The target is a bifunctional nuclease from Leptospiraceae: MDLVEAKISDISLTNVGFAVFLKTKDDSDSRVVPIFIGPLETHSITSVLDGTKPPRPMTHDLMTVLLGTLNVSIIKISIEEIIDNTFYAKITLRKDEDVIVLDARPSDSIALALRANAPIYLAKKVIEEAGIEMKDEEIPGESIAREKISQLPKTQLEILQESLNNALRTEDYETAARIRDQIKKLIENS

The starting binder is a 66-residue minibinder: NDSDDEEERLERMGERFFNAAMEYLQEGDEDGLEEAFELQRELMKTPRGRRLVMRFIREVAAQAQQ

The predicted pose of the binder on its target:
């Protein structure tokens, strides 16, 4: 498995929800990998990035404390494959001389890696499969939104978001509430 | 003083970003999304603006959970 160290390039609201964008630390590679995440995970990740310390520990803060209390360290996280539009991540832990590998969502893996200052990796095949090119004057969220006029097939999330926008435009708030629940469930599996 | 004025300007842009993003998320106002993109692009030009946009995205996400 060829892994490349990565960093968060951006977090944006897009036409299909929140996304975190990863790029390799190789500045000659302009590609970014979009990973769609929910509001809870967005809140957790951005809290670290903006330096805000909440008055009570968030779930990912508590997990960090729990690991530290058990003398477990996070060695790395890696986003290794995409299966049916689902990203699969691994958290590599160390306890004494033992290495433990956990299956995890990319969002949770990133949130923990940031707190632990652990390196983030992307598999080269994930970059090749999901990487998008960025224009200098655009943020990544704009690139995704403009892609909706492209020839790319629409995802289930994009279909639901378009339906939500239509329901709100026509003031059908009962339908909008149902679609928001469907979008919420769909993002929770990311 | 110029530093305080610039900080105040960036803060107002962040508040506009929050309001525009919420109009899109809660009401489907596509003009809100487009305004949010413009404000984020402008904020991202400086390190201080980058930190502010992360804070306001966090606040949008917190509100969207409710």
């Amino acid at each position: 498995m060829d892994l490349v160290e990565a960093k968060i390039s951006d977090i944006s609201l897009t036409n299909v929800g929140f996304a975190v964008f990863l790029k390799t630390k190789d500045d000659s590679d302009s590609r970014v990998v979009p990973i769609f995440i929910g509001p809870l995970e967005t809140h957790s990740i951005t809290s670290v990035l903006d330096g805000t310390k909440p008055p009570r520990p968030m779930t990912h803060d508590l997990m960090t404390v729990l690991l530290g209390t058990l003398n477990v360290s996070i060695i790395k996280i890696s986003i290794e494959e995409i299966i049916d539009n689902t990203f699969y991540a691994k958290i590599t832990l160390r306890k004494d001389e033992d290495v433990i590998v956990l299956d995890a969502r990319p969002s949770d893996s990133i949130a923990l890696a940031l707190r632990a200052n652990a390196p983030i990796y992307l598999a080269k095949k994930v970059i090749e499969e999901a990487g998008i090119e960025m224009k200098d004057e655009e943020i990544p969220g704009e690139s995704i939104a403009r892609e909706k006029i492209s020839q790319l097939p629409k995802t289930q999330l994009e279909i639901l978001q378009e339906s939500l926008n239509n329901a709100l435009r026509t003031e059908d708030y009962e339908t909008a509430a149902r679609i928001r629940d469907q979008i919420k469930k769909l993002i929770e599996n990311s | 003083n110029d530093s305080d004025d610039e900080e105040e300007r960036l803060e107002r842009m962040g508040e506009r970003f929050f309001n525009a993003a919420m109009e899109y998320l809660q009401e489907g106002d596509e003009d809100g999304l487009e305004e949010a993109f413009e404000l984020q692009r402008e904020l991202m030009k400086t390190p201080r603006g980058r930190r502010l946009v992360m804070r306001f995205i966090r606040e949008v996400a917190a509100q969207a959970q409710q």

The site has a helical side, running from target Pro39 to Asp50, and a strand side, comprising target Asp10 to Leu13 and Phe18. Target Thr14, Asn15, Thr52 and Ile139 lie in adjoining loops, with Glu142 in a nearby helix. The binder's third helix covers the helical side and reaches the strands, while its first and second helices meet the strands and loops. All structures and binding effects described here are computed predictions, not measurements.

The first candidate changes binder Met44 to Lys and Gln65 to Leu. Met44, in the second helix, only grazes target Asp10, while Gln65, in the third, rests against target Pro39 and Leu40. Relative to the starting design, the pair makes a better predicted binder and becomes the running best. Lys44 forms a salt bridge with target Asp10 and hydrogen bonds to Ser12 and the Ile11 backbone. Leu65 keeps the same nonpolar neighbors. Each side chain plausibly suits its surroundings better, although their contributions cannot be separated.

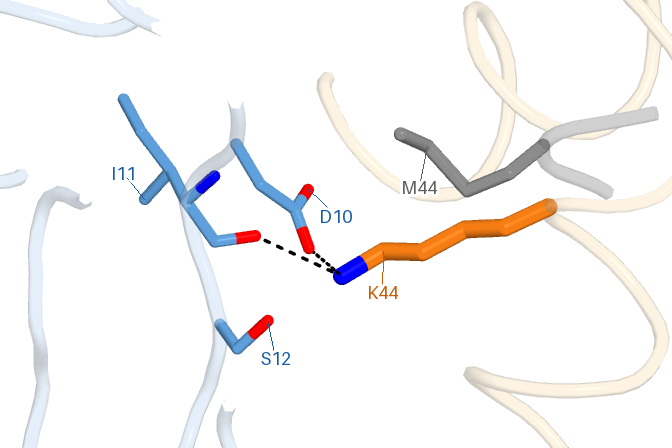
Binder Met44 to Lys is shown beside target Asp10, Ile11 and Ser12, with the old side chain gray, the new one orange and target residues blue. The close-ups each come from a single predicted structure, whose polar contacts are dashed; the text counts only contacts that most of the models share.

The next candidate changes binder Arg41 to Asn and Ala62 to Gln. Arg41, in the second helix, touches target Ile139 and pairs with Glu142, while Ala62, in the third, brushes target His43. For binding, the pair is predicted to be neutral, and it is not kept. Asn41 touches target Glu142 without a salt bridge, and Gln62 lies against His43. Either the salt bridge is worth little or the new contact offsets it.

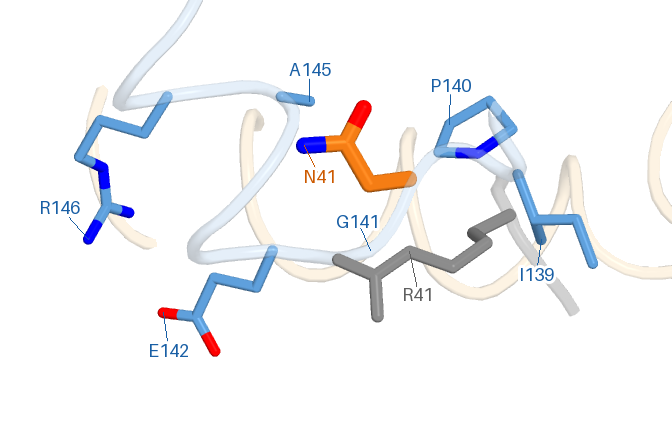
Binder Arg41 to Asn is shown near target Ile139, Glu142 and Arg146.

Binder Tyr24 to Phe is then combined with Phe37 to Leu. Tyr24, in the first helix, touches target Asn15 and hydrogen bonds to its backbone; Phe37, in the second, contacts target Thr14. The computed effect is favorable, and both changes join the running best. Phe24 stays against target Asn15 without the hydrogen bond, and Leu37 only skims Leu13 and Thr14. Elsewhere, binder Phe17 gains contact with target Leu13, and binder Ile57 with target Ser12. Smaller side chains may let the helices settle more closely.

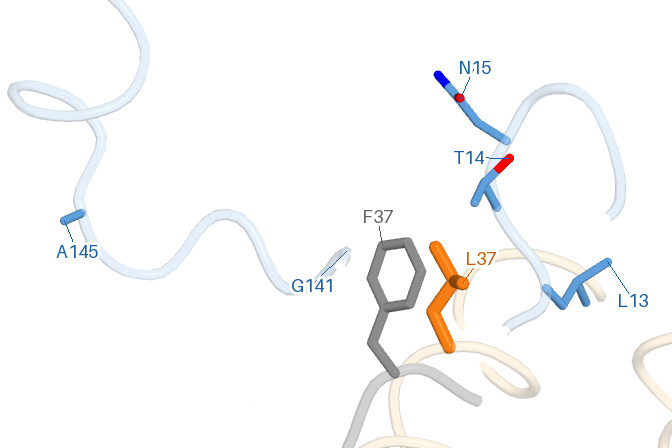
Binder Phe37 to Leu is shown near target Leu13, Thr14 and Asn15.

In the binder's third helix, Met54 to Ile accompanies Ala64 to Leu. Met54 touches target Ile11, Thr46 and Leu49, and Ala64 touches target Pro39. The pair improves the predicted binding and is carried forward. Ile54 lies against target Thr46, Leu49 and Asp50, while Leu64 offers Pro39 a larger nonpolar surface. Binder Ile57 also reaches target Thr46, and binder Leu65 reaches target His43, suggesting a snugger fit between the two helices.

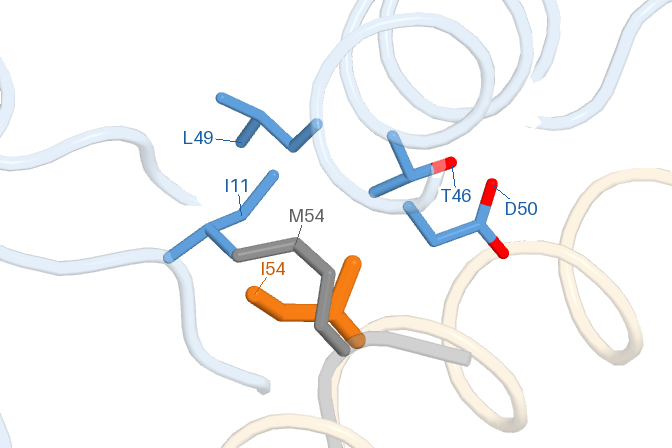
Binder Met54 to Ile is shown among target Ile11, Thr46, Leu49 and Asp50.

Another candidate changes binder Leu25 to Val and Arg41 to Tyr. Leu25, in the first helix, rests on target Leu13 and Phe18, and Arg41 pairs with target Glu142. The changes are neutral for predicted binding, so the running best stands. Val25 hardly reaches target Leu13, and Tyr41 finds no lasting partner. These lost contacts appear to cost little.

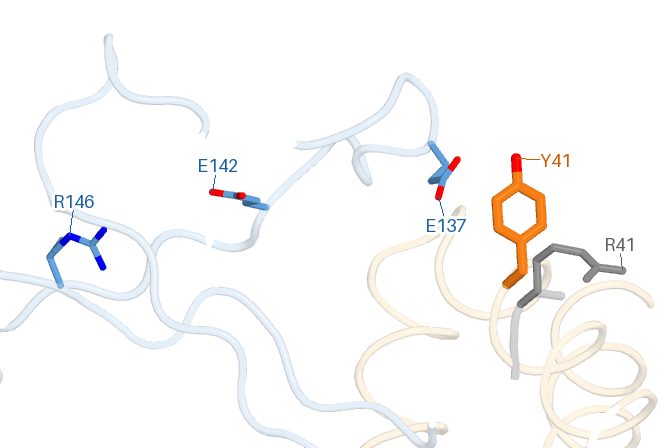
Binder Arg41 to Tyr is shown near target Glu137, Glu142 and Arg146.

Binder Gln40 to His and Lys44 to Tyr both fall in the second helix. Gln40 touches target Ser12 and Leu13, hydrogen bonding to the latter's backbone, while Lys44 bonds to target Asp10, Ile11 and Ser12. The modelled effect is neutral, and neither change is kept. The binder shifts, both new residues hydrogen bond to target Asp10, and Tyr44 also bonds to the backbone of target Ser9. One polar network seems able to replace another.

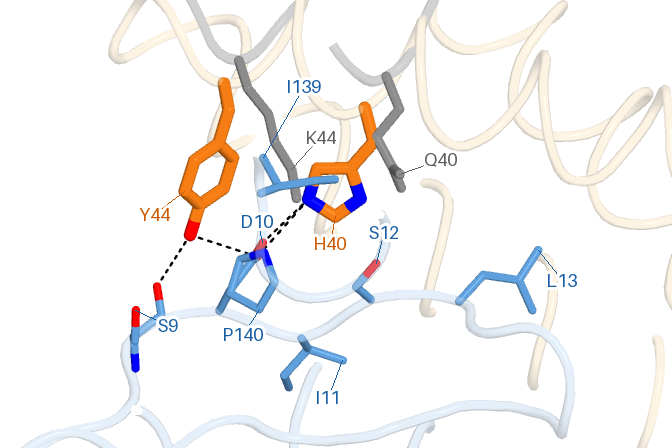
Binder Lys44 to Tyr and Gln40 to His are shown along target Ser9 to Leu13.

Next come binder Arg50 to Met and Val60 to Glu, in the third helix. Arg50 forms a salt bridge with target Asp10, and Val60 touches target Phe18. Relative to the running best, the result is an equivalent predicted binder, and it is set aside. Met50 makes no persistent contact, while Glu60 still meets target Phe18, perhaps through its nonpolar stem. Binder Lys44 may be partner enough for target Asp10.

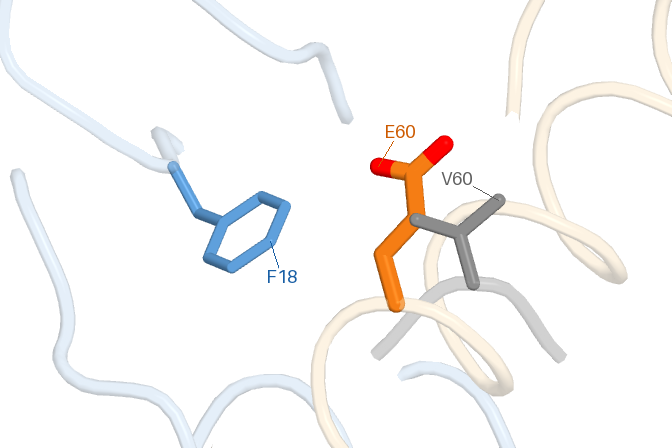
Binder Val60 to Glu is shown beside target Phe18.

Binder Arg41 to Asn and Arg50 to His replace the residues that form salt bridges with target Glu142 and Asp10, respectively. For binding, the pair is predicted to be neutral and is not adopted. Asn41 only brushes target Pro140 and Glu142, while His50 hydrogen bonds to Asp10. Neither arginine seems essential, possibly because water competes for such charge pairs.

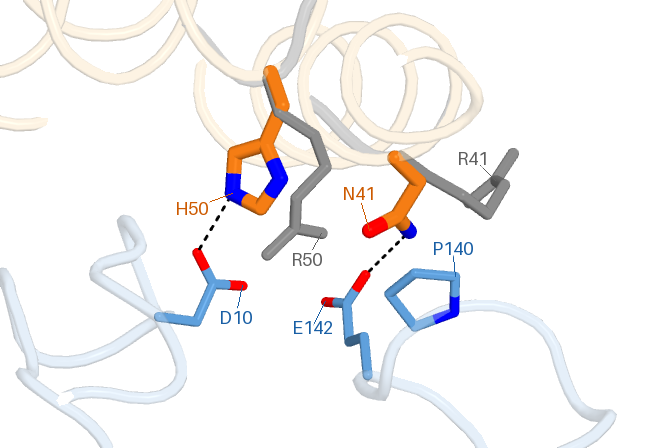
Binder Arg41 to Asn and Arg50 to His are shown with target Asp10, Pro140 and Glu142, the old binder overlaid on the new pose.

Binder Glu34 to Asp and Leu43 to Met alter second-helix residues that have no regular contact with the target. The computed effect is neutral, leaving the running best in place. Asp34 gains a salt bridge with target Arg146, while Met43 stays out of the interface. An extra charge pair at the rim apparently adds little.

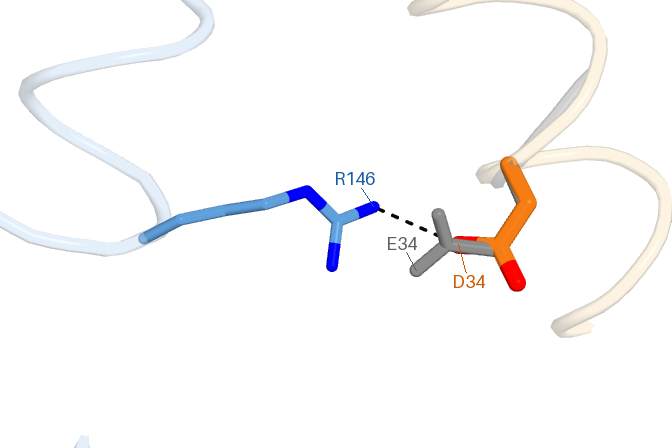
Binder Glu34 to Asp is shown with target Arg146, the old binder overlaid on the new pose.

The following candidate combines binder Arg41 to Tyr with Ala61 to Ser. Arg41 pairs with target Glu142, and Ala61, in the third helix, nestles among target Pro39, Thr42 and His43. It is expected to bind about as well as the running best and is not kept. Tyr41 leans on target Glu142. Ser61 retains alanine's neighbors and adds a hydrogen bond to the backbone of target His43, probably fitting because it is nearly as small.

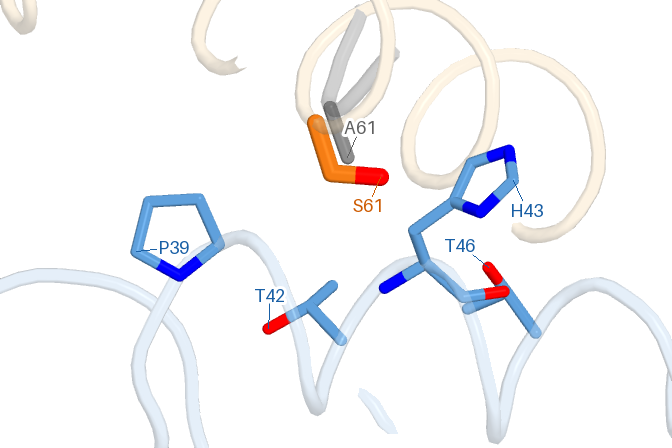
Binder Ala61 to Ser is shown among target Pro39, Thr42, His43 and Thr46.

Binder Leu25 to Tyr is paired with Ala61 to Ile. Leu25 contacts target Leu13 and Phe18, and Ala61 contacts target Pro39, Thr42 and His43. For predicted binding, the pair is strongly detrimental, and it is discarded. The binder shifts, with Tyr25 losing target Phe18 and reaching Gln156, while Ile61 adds a contact with Phe18. Binder Phe24 leaves target Asn15, and binder Ile57 leaves target Thr46. Extra bulk at either position may push the binder out of its seat.

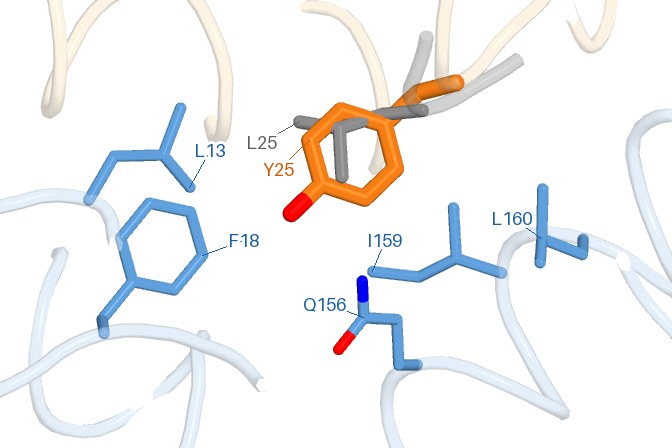
Binder Leu25 to Tyr is shown with target Leu13, Phe18 and Gln156, the old binder overlaid on the new pose.

In the binder's first helix, Phe17 to Val accompanies Ala21 to Pro. Phe17 rests against target Leu13, which Ala21 only grazes. The modelled effect is strongly detrimental, and both changes are dropped. Pro21 touches target Leu13, but Val17 loses it, and binder Phe24 and Leu25 lose their target contacts too. Proline lacks the amide hydrogen needed for helical bonding and may distort this helix, though the missing phenylalanine could also contribute.

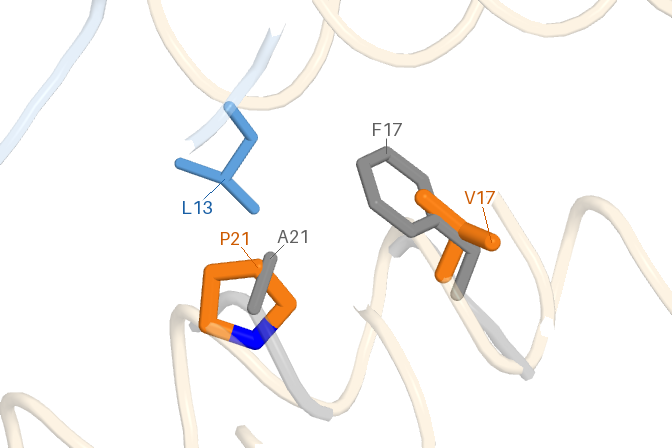
Binder Ala21 to Pro and Phe17 to Val are shown with target Leu13, the old binder overlaid on the new pose.

Another candidate changes binder Ala20 to Asn and Ala62 to Glu. Ala20, in the first helix, has no consistent target contact, and Ala62 skims target His43. The pair gives an equivalent predicted binder and is not retained. Asn20 remains clear of the target, while Glu62 lies against His43. Both positions seem to have room for a larger polar residue.

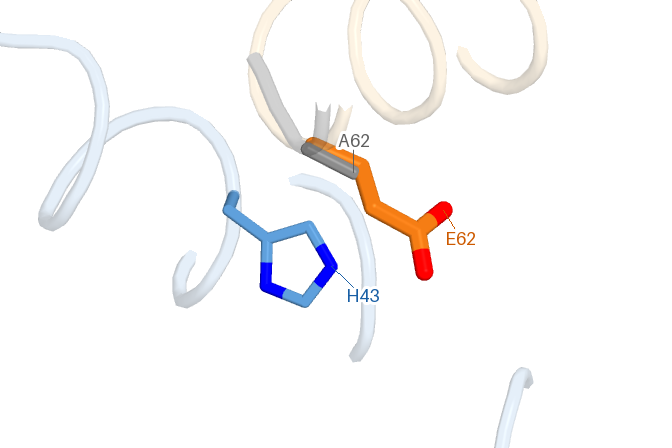
Binder Ala62 to Glu is shown beside target His43.

Binder Arg50 to Pro comes with Arg58 to Lys, both in the third helix. Arg50 pairs with target Asp10. Arg58 touches target Thr46 and Ser47, forms a salt bridge with Asp50 and hydrogen bonds to Thr52. For binding, the changes are computed to be neutral and are not kept. Pro50 loses its partner, but Lys58 preserves its salt bridge and hydrogen bond, so either positive side chain appears to serve. Proline may be tolerated here because it sits early in the helix.

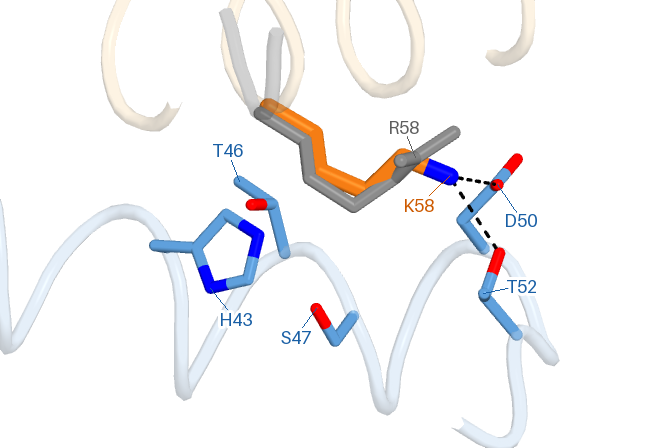
Binder Arg58 to Lys is shown with target Thr46, Ser47, Asp50 and Thr52.

Binder Phe17 to Val is next combined with Gln40 to Leu. Both original residues touch target Leu13, and Gln40 also contacts Ser12 and bonds to the Leu13 backbone. The predicted effect is detrimental, so the running best stands. Val17 loses contact, Leu40 only brushes the strand, and binder Lys44 loses its bond to the backbone of target Ile11. Leucine's side chain cannot hydrogen bond to the strand, which may matter, but the smaller residue at binder position 17 could equally be responsible.

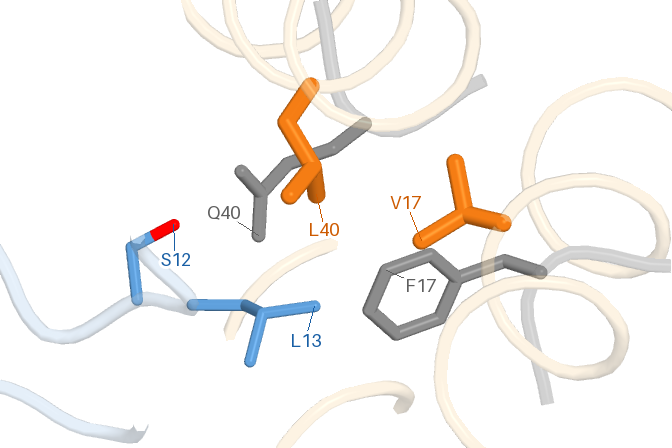
Binder Gln40 to Leu and Phe17 to Val are shown with target Ser12 and Leu13.

Binder Arg41 to Ala and Lys44 to Gln replace the second-helix partners of target Glu142 and Asp10, respectively. The candidate is expected to match the running best in binding and is set aside. Ala41 makes no lasting contact, but Gln44 hydrogen bonds to target Asp10 and Ser12. Hydrogen bonding at binder position 44 may therefore matter more than charge.

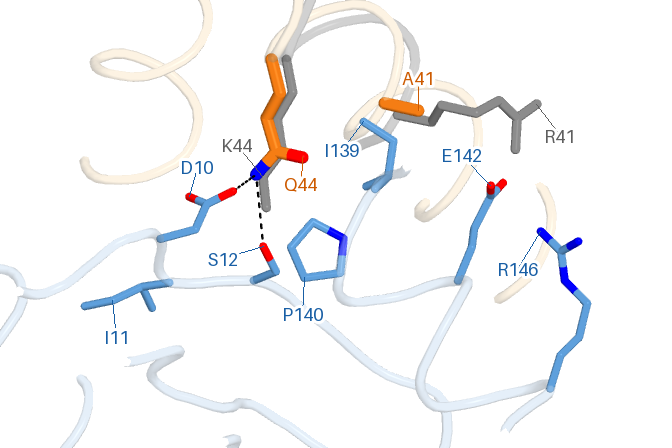
Binder Lys44 to Gln and Arg41 to Ala are shown with target Asp10, Ser12 and Glu142.

Binder Ile54 to Ala is paired with Leu65 to Gln. Ile54 touches target Thr46, Leu49 and Asp50, and Leu65 touches target Pro39, Leu40 and His43. For predicted binding, the pair is detrimental and is dropped. Ala54 hardly reaches the target helix. Gln65 keeps target Pro39 and Leu40 and bonds to the Pro39 backbone, but loses His43. Reduced nonpolar contact at one or both positions is the likely cost.

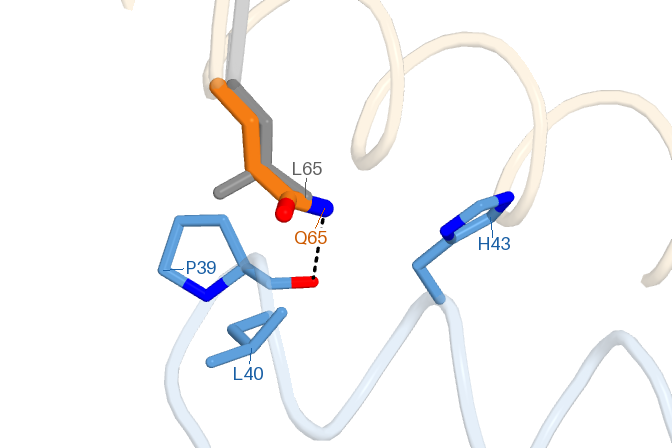
Binder Leu65 to Gln is shown with target Pro39, Leu40 and His43, the old binder overlaid on the new pose.

Binder Ala62 to Thr accompanies Leu65 to Ile. Ala62 grazes target His43, while Leu65 meets target Pro39, Leu40 and His43. The computed effect is neutral, and neither change is kept. Thr62 hydrogen bonds to target His43, and Ile65 keeps leucine's neighbors, suggesting that this patch accepts either nonpolar shape.

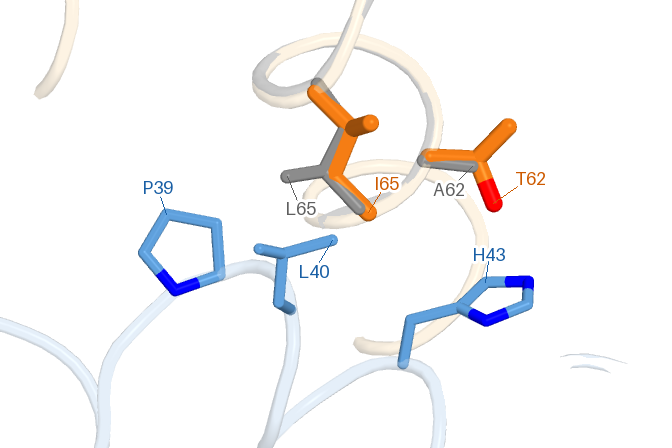
Binder Leu65 to Ile and Ala62 to Thr are shown with target Pro39, Leu40 and His43, the old binder overlaid on the new pose.

The best design overall carries Tyr24 to Phe, Phe37 to Leu, Met44 to Lys, Met54 to Ile, Ala64 to Leu and Gln65 to Leu. It is predicted to bind far better than the starting design, with a confidently modelled interface.

Its sequence is: NDSDDEEERLERMGERFFNAAMEFLQEGDEDGLEEALELQRELKKTPRGRRLVIRFIREVAAQLLQ

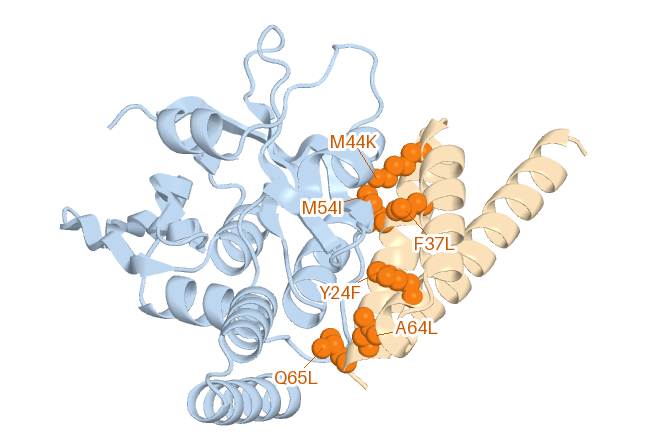
The final complex is shown with the target pale blue, the binder pale orange and the side chains that differ from the start as orange spheres.

Because the changes come in pairs, the lessons for single positions are inferences. Along the target's helical side, the predictions favor substantial nonpolar side chains at binder positions 54, 57, 64 and 65, a small residue at 61, and Arg or Lys at 58 facing target Asp50. Along the strands, they favor hydrogen-bonding side chains at binder positions 40 and 44 near target Asp10 and Ser12. They also favor an intact first helix, with Phe17 and a modest aliphatic residue at 25 facing target Leu13, and Phe24 with Leu37 near the adjoining loop. Binder positions 41, 50 and 62 tolerate varied chemistry, and added polar contacts at the rim bring no clear predicted gain. The changes to avoid are those found in the poorer predicted binders: added bulk at binder positions 25 and 61, proline at 21, valine at 17, leucine at 40, and loss of nonpolar surface at 54 and 65.